# Antibody Fv mutations against ribosomal protein L30

The target was L30, a protein of the 50S ribosomal subunit, from Gemmatimonadota. The site comprised an arginine-rich helix, nearby loops and the edge of a sheet. Effects on binding were estimated from computed structures and have not been tested experimentally.

Target sequence: MARNPVVGRQGPGHRAATIPAESEAKTLDVRQTRSSIGHPDTMRRTLRALGIRHHQQTVRVTNTESIRGMLYKVRHLIEVTPA

Starting Fv: VH: QVQLKESGPGILQPSQTLSLTCSFSGFSDSELPEAVSWIRQPSGKGLEWLAHIYVGDRKSYNPSLKSRLKISKDTSNNQVFLKITSVDTADTATYYCVQGFDPYWGQGTSVTVSS VL: DIVLTQSPGSLAVSLGQRATISCRASESLYDDGENYLHWYQQKPGQPPKLLIYRASNLDSGIPDRFSGSGSRTDFTLTINPVEADDVATYYCQQDVDDPDTFGAGTKLEIK

The predicted pose of the binder on its target:
Amino acid sequence: MARNPVVGRQGPGHRAATIPAESEAKTLDVRQTRSSIGHPDTMRRTLRALGIRHHQQTVRVTNTESIRGMLYKVRHLIEVTPA
Amino acid sequence: QVQLKESGPGILQPSQTLSLTCSFSGFSDSELPEAVSWIRQPSGKGLEWLAHIYVGDRKSYNPSLKSRLKISKDTSNNQVFLKITSVDTADTATYYCVQGFDPYWGQGTSVTVSS
Amino acid sequence: DIVLTQSPGSLAVSLGQRATISCRASESLYDDGENYLHWYQQKPGQPPKLLIYRASNLDSGIPDRFSGSGSRTDFTLTINPVEADDVATYYCQQDVDDPDTFGAGTKLEIK
């Protein structure tokens, strides 16, 4: 029986977003909850490409494989909820 | 390298619908998905933003033109479209598509609405 | 809508001298560590060419005699030294909020 280790833990109160599978939700609400300051510019570009232009802004997206890939790149900066 | 090319009718008559196409290519696997915008410029005048379409299909429109604008995309063919209904001579301009927020601009396509 | 006010509307500068163009925004263009104010150069018959993005970042291939400064509401494009090839109209643009807006432009001439 194999278990995958928990990856990406950064300490108390700092957690990556859990991104629902397509079967769990067809659309998602995505909100930028953490600043992109000090992160690679590709993360800022990813947020803006999703339509998030402001810290704390929420956008609604279709839960496709390509969108989940983008959300994964910025998972530490966002909250994701089924919509 | 990213390349964008606008195409449109060149000349049309008042009250017709203007249909514009932006075709883009040259993306590398390492490039982020980018939003696409339409911007126009009447001859000798300033620049006016018309619309964005984002990767997640969110759309935004210039509020002064919103009732006449429709932006859409066909990702399988790397194309973005803009329609402007009920044109008049004030819509005469060069139309640009722009990809990204640190952007790549197309060469522009000239549109004349002739009365 | 965020209004961008450029000044001056036009200016004439001697070759080798410094040109300074101002852009003032009606609202702050700052978000998330960046100022979303961009500078473009446009020559007749050509699309706008990006010079400076996010206030102070020089675009690839642009000579370092172009520079941008400022934050929040007050921004400056500086060309030093001015060369003959710099005759153009310069626009500032913001994309911090919809609708994206442009300044009215500043026409640079050599005197």

Numbering is sequential along each chain. Antibody residues carry a VH or VL prefix; unprefixed residues belong to the target. Each candidate was made from and compared with the reference, the best design so far, initially the starting Fv.

## VH G56L, VH F101H and VL D97G

VH G56 in CDR-H2 grazed R60, V61 and I67, VH F101 in CDR-H3 packed against R48, and VL D97 in CDR-L3 hydrogen-bonded to H54. The candidate ranked far worse. No reliable pose emerged; crowding by leucine was one possible cause among the simultaneous changes.

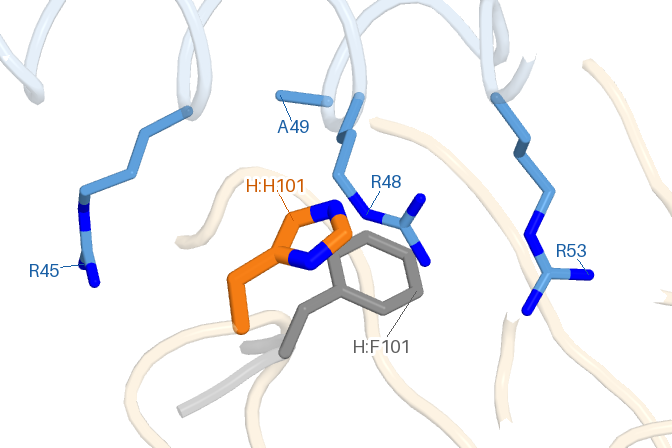
VH F101H overlaid on the reference pose near R45, R48 and R53, with the old side chain gray, the new one orange and target residues blue. Throughout, dashed lines are the polar contacts of just the one model drawn; the description keeps to bonds found in a majority of the models.

## VH F101M and VL E34Q

VH F101 rested on R48, and VL E34 in CDR-L1 on R44. Predicted binding was essentially unchanged. Methionine and glutamine preserved those contacts, suggesting that neither the ring nor the negative charge was essential to them. The reference was retained.

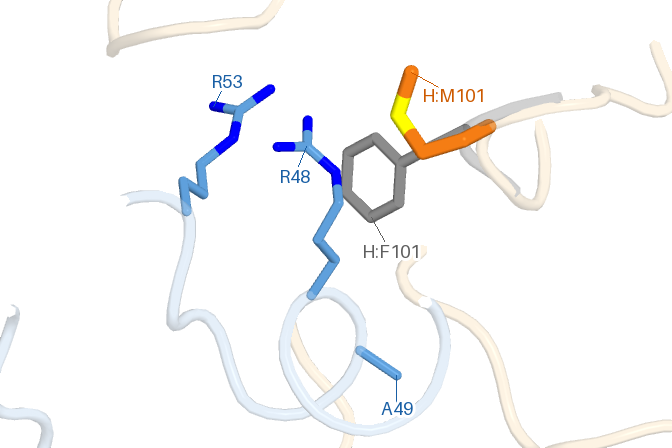
VH F101M beside R48, A49 and R53.

## VL D95S and VL D98S

In CDR-L3, VL D95 formed a salt bridge with R48 and backbone hydrogen bonds to R48 and R53, while VL D98 paired with R53. This candidate was predicted to bind far worse. Its placement was uncertain, plausibly because short, neutral serines could not balance the arginines' charge.

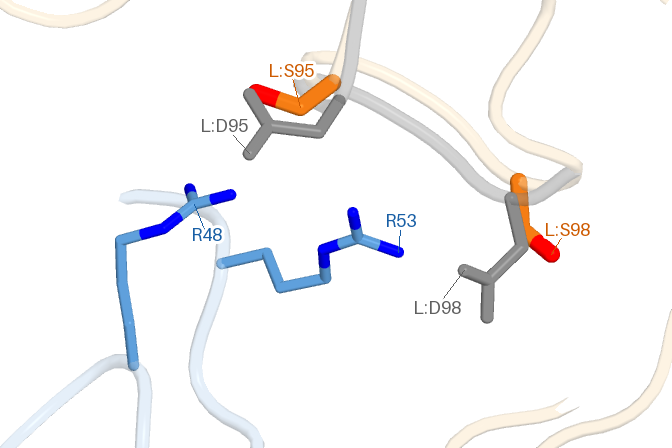
VL D95S and VL D98S overlaid on the reference pose, with R48 and R53.

## VL E34I and VL D97N

VL E34 lay against R44, and VL D97 hydrogen-bonded to H54. The pair scored far below the reference. Without a dependable model the cause remained unclear, although both mutations removed negative charge facing a basic surface.

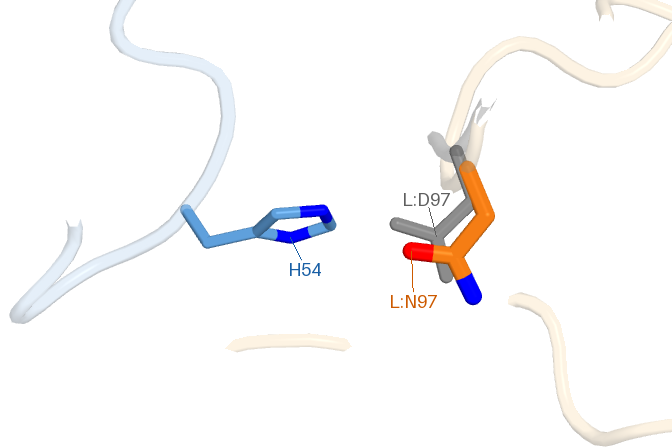
VL D97N overlaid on the reference pose beside H54.

## VH G56T and VH F101G

VH G56 skimmed the target near V61, and VH F101 covered R48. Predicted binding was far weaker. No pose could be trusted; threonine may have crowded CDR-H2, while glycine left no side chain to cover R48.

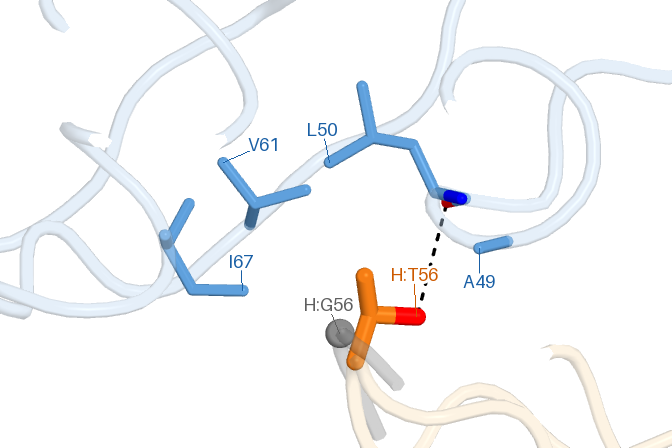
VH G56T near A49, L50, V61 and I67.

## VH R58K and VL Y53E

VH R58 in CDR-H2 hydrogen-bonded to the G51 backbone and leaned on V59; the framework residue VL Y53 had no steady target contact. The candidate ranked better and became the reference. Lysine kept the hydrogen bond and packed on G51 instead, and VL D97 gained packing against H54. Glutamate made no steady contact but may have complemented the basic site from a distance; the contributions were not separated.

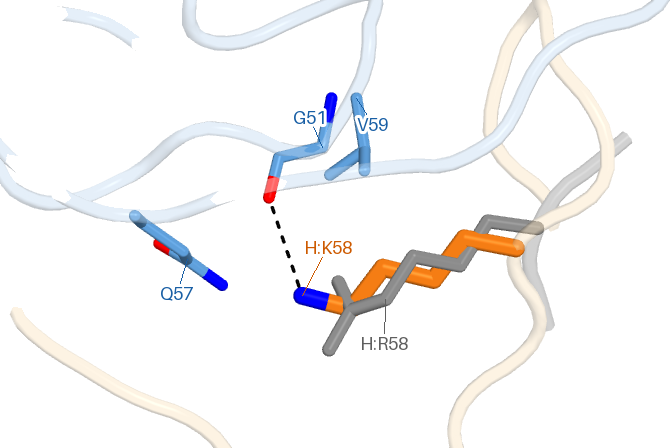
VH R58K with G51, Q57 and V59.

## VH F101Y and VL D97H

VH F101 now packed against R48 and R53, while VL D97 both packed against and hydrogen-bonded to H54. The combination ranked far worse. It gave no credible pose, so contacts could not explain the loss or assign it to either mutation.

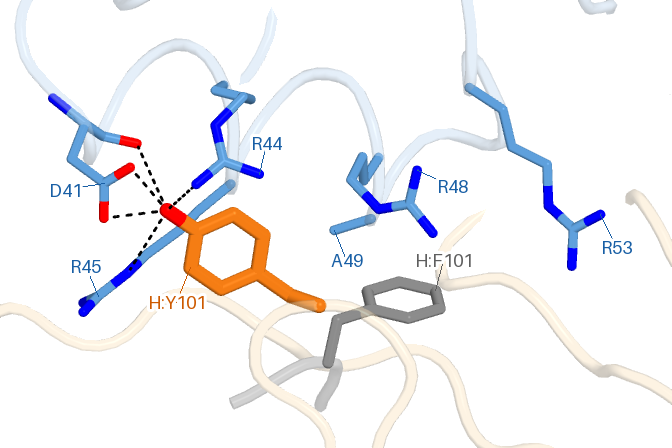
VH F101Y amid D41, R44, R45 and R48.

## VH S60T, VL D31F and VL D97H

VH S60 in CDR-H2 made no lasting contact. VL D31 in CDR-L1 and VL D97 each hydrogen-bonded to and packed against H54. Predicted binding was stronger, and all three mutations were carried forward.

VL F31 spread across R53, H54 and H55, VL H97 packed on H54, and VH T60 stayed clear of the target. VH Y54 gained packing on R53 and VL Y36 a hydrogen bond to R44, while the VH K58 packing on G51 and a VL V96 backbone bond to H54 disappeared. Ring packing on the histidine-bearing loop probably offset the lost hydrogen bonds. Given its earlier showing, VL D97H appeared to depend on context.

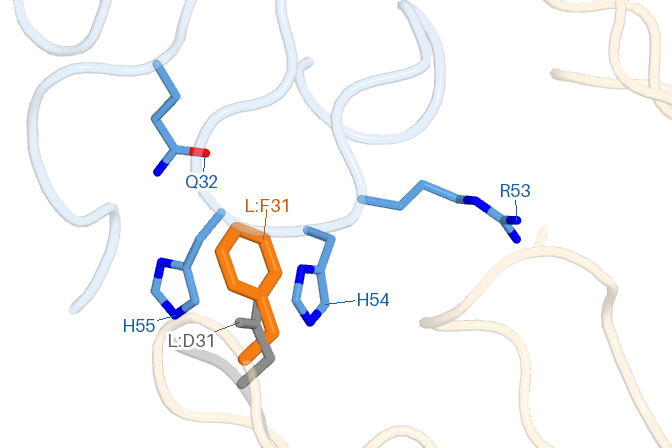
VL D31F with Q32, R53, H54 and H55.

## VL D32S and VL H97N

VL D32 in CDR-L1 hydrogen-bonded to Q32, S35 and S36, including the S36 backbone, and VL H97 lay against H54. The candidate scored far below the reference. No convincing complex was obtained. Serine probably could not sustain the carboxylate's network, though losing the histidine ring may also have mattered.

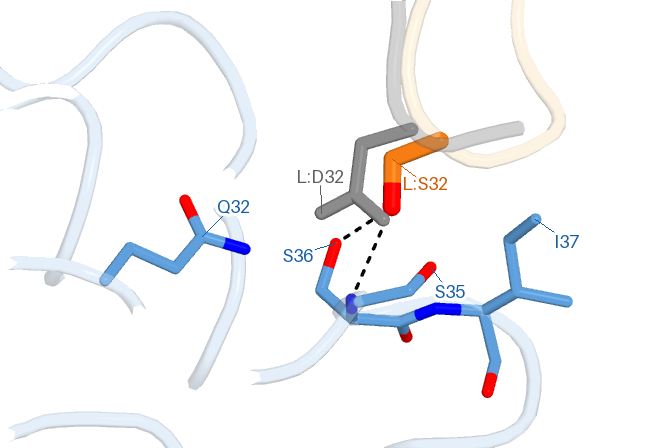
VL D32S near Q32, S35, S36 and I37.

## VL F31I, VL R54K and VL D98E

VL F31 covered R53, H54 and H55; VL R54 in CDR-L2 packed against the like-charged R44; VL D98 paired with R53. Together the mutations were predicted to bind far worse. Isoleucine reached only H54, lysine kept the charge proximity without the packing, and glutamate preserved the salt bridge. VL D32 lost hydrogen bonds to Q32 and the S36 backbone. A looser CDR-L1 fit may have outweighed small gains elsewhere.

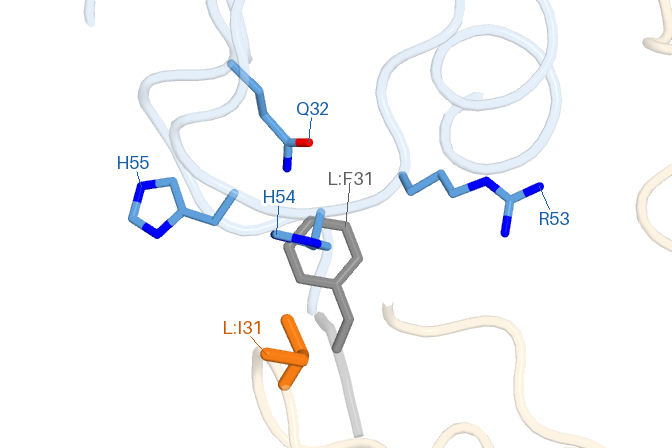
VL F31I with Q32, R53, H54 and H55.

## VH H52I, VH Y54P and VL Y36F

In CDR-H2, VH H52 and VH Y54 hydrogen-bonded to R53, the latter also packing on L50, G51 and R53. VL Y36 in CDR-L1 hydrogen-bonded to R44 and rested on R48. Predicted binding was far weaker. The pose was unresolved; proline removed a broad ring and may have distorted CDR-H2, while phenylalanine lacked the hydroxyl for R44.

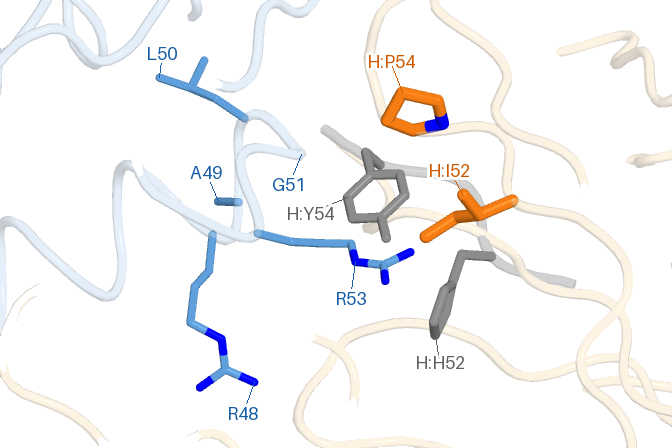
VH Y54P and VH H52I near L50, G51 and R53.

## VL E34V and VL N35S

In CDR-L1, VL E34 only brushed R44, and VL N35 had no persistent contact. The candidate ranked worse. Local contacts were unchanged, but VH Y54 lost L50, and VH V55 lost its packing and backbone hydrogen bond with A49. This suggested an indirect shift in docking, which the local contacts did not explain.

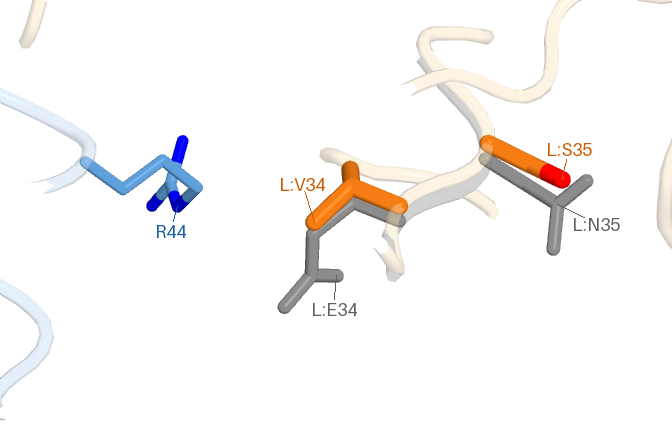
VL E34V and VL N35S near R44.

## VL Y36F, VL D95P and VL D100T

VL Y36 engaged R44 and R48, VL D95 held R48 and R53, and VL D100 in CDR-L3 formed a salt bridge with R53. This set scored far below the reference. Modeling found no reliable pose, consistent with stripping polar partners from the central arginines; proline may also have strained CDR-L3.

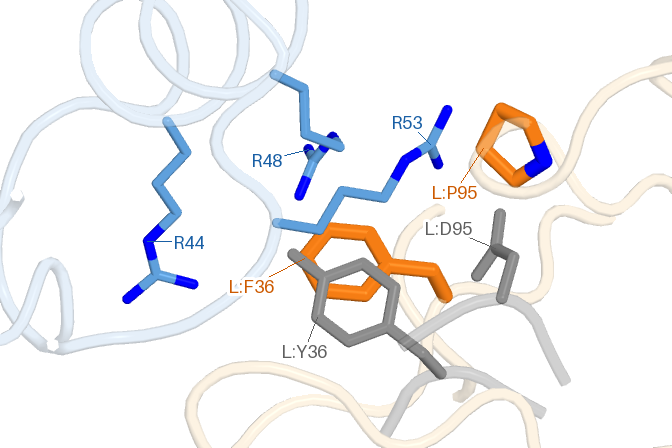
VL Y36F and VL D95P with R44, R48 and R53.

## VL Y30V and VL Y36W

VL Y30 in CDR-L1 lightly touched I37, while VL Y36 hydrogen-bonded to R44 and packed on R48. The candidate was predicted to bind far worse. Valine made no steady contact, and tryptophan packed against both arginines without the hydrogen bond. Extra ring surface may have been a poor substitute for the hydroxyl, although the valine could also have contributed.

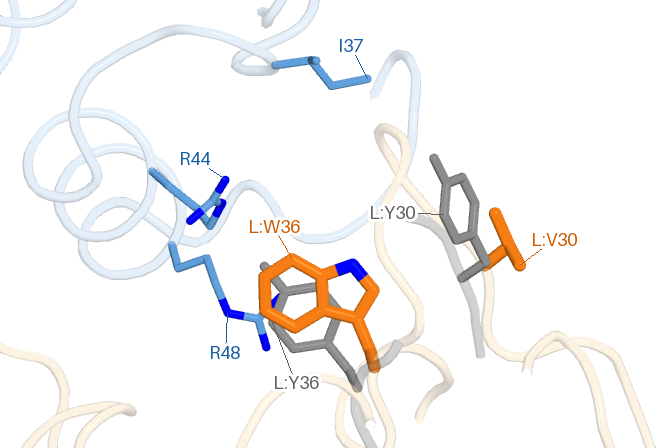
VL Y36W and VL Y30V with I37, R44 and R48.

## VH F101I, VL G33L and VL R54T

VH F101 contacted R48, VL G33 in CDR-L1 grazed I37, and VL R54 lay against R44. The candidate ranked far worse. Its pose was indeterminate. Replacing glycine may have disturbed the loop beside VL D32, and removing a like-charge pair was not enough to rescue the combination.

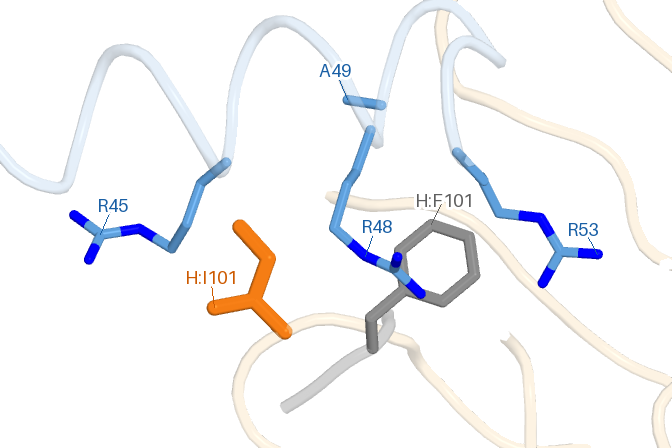
VH F101I overlaid on the reference pose near R45, R48 and R53.

## VL F31W, VL D32W and VL Y36A

VL F31 covered the H54 loop, VL D32 bonded to Q32, S35 and S36, and VL Y36 spanned R44 and R48. Predicted binding fell far below that of the reference. No dependable arrangement emerged. Adjacent tryptophans may have overfilled the space, and the carboxylate and tyrosine hydroxyl were both gone.

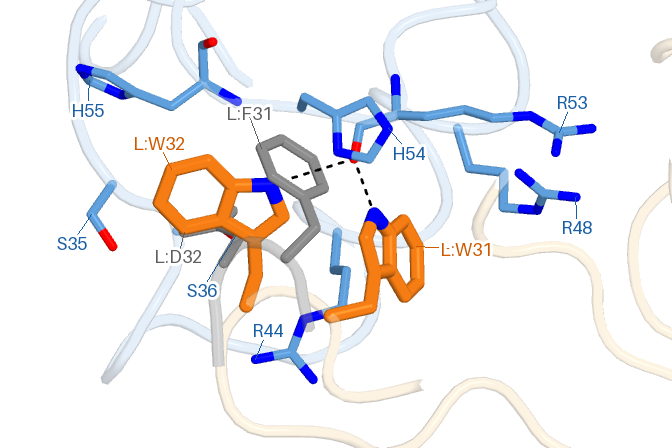
VL D32W and VL F31W near S35, S36, R53, H54 and H55.

## VH G56D and VL Y36S

VH G56 lay lightly against R60, V61, T62 and I67, and VL Y36 contacted R44 and R48. The pair scored far below the reference. The complex could not be modeled reliably. Aspartate may have fitted poorly beside V61 and I67, and serine was probably too short to replace tyrosine.

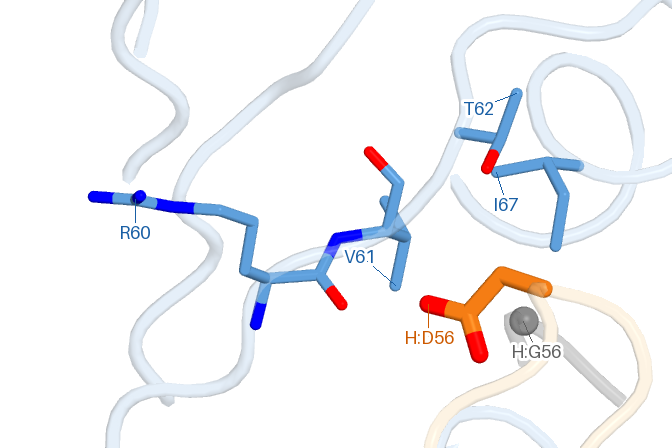
VH G56D with R60, V61, T62 and I67.

## VH Y54F and VH F101Y

VH Y54 packed on L50, G51 and R53 and hydrogen-bonded to R53; VH F101 packed on R48. The candidate was predicted to bind better and became the reference. VH F54 kept the packing, although both it and VH H52 lacked the earlier hydrogen bonds to R53, and VH K58 regained packing on G51.

VH Y101 hydrogen-bonded to D41, R44 and R45 and lay against R44 and R45. That network plausibly drove the gain, but the mutation was never isolated and had fared poorly alongside VL D97H in an earlier background.

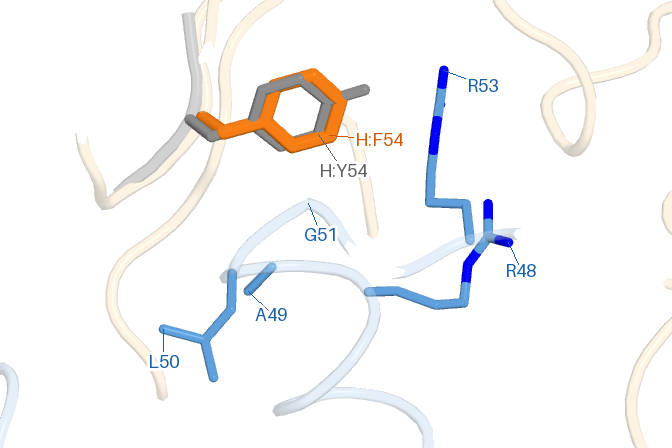
VH Y54F near L50, G51 and R53.

## Final design

The last reference was the best overall and ranked far better than the start, with a confidently modeled interface. It carried VH Y54F, VH R58K, VH S60T, VH F101Y, VL D31F, VL Y53E and VL D97H.

Final Fv: VH: QVQLKESGPGILQPSQTLSLTCSFSGFSDSELPEAVSWIRQPSGKGLEWLAHIFVGDKKTYNPSLKSRLKISKDTSNNQVFLKITSVDTADTATYYCVQGYDPYWGQGTSVTVSS VL: DIVLTQSPGSLAVSLGQRATISCRASESLYFDGENYLHWYQQKPGQPPKLLIERASNLDSGIPDRFSGSGSRTDFTLTINPVEADDVATYYCQQDVHDPDTFGAGTKLEIK

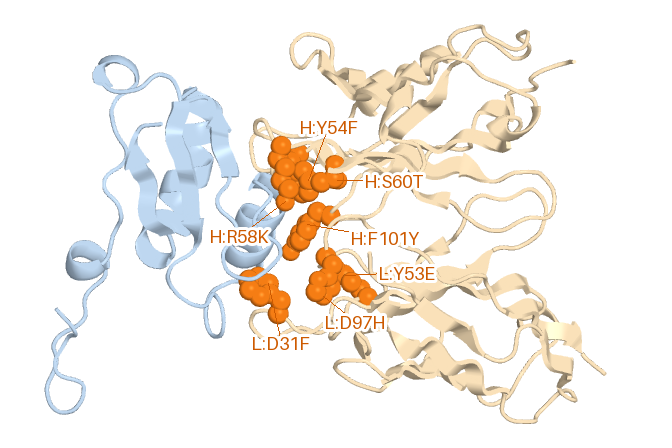
The final complex, with the target pale blue, the Fv pale orange and side chains differing from the start as orange spheres.

## What the predictions favored

The predictions favored acidic partners for the target's arginines: VL D95 for R48, VL D98 and VL D100 for R53, and VH D102 for R45. Tyrosines at VL 36 and VH 101 combined hydrogen bonding with packing along the helix, and VL D32 supplied a compact carboxylate for Q32, S35 and S36.

Elsewhere, rings were favored: VL F31 and VL H97 at the H54 loop, and VH F54 over L50, G51 and R53. VH V55 offered a small hydrophobic group to A49 and M70, and VH K58 a hydrogen-bond donor to the G51 backbone.

The models argued against neutralizing the arginine-facing aspartates, replacing VL Y36 or VL D32, adding a side chain at VH G56, or introducing proline into the contact loops. Because every candidate combined mutations, these preferences remained inferences that could depend on neighboring residues.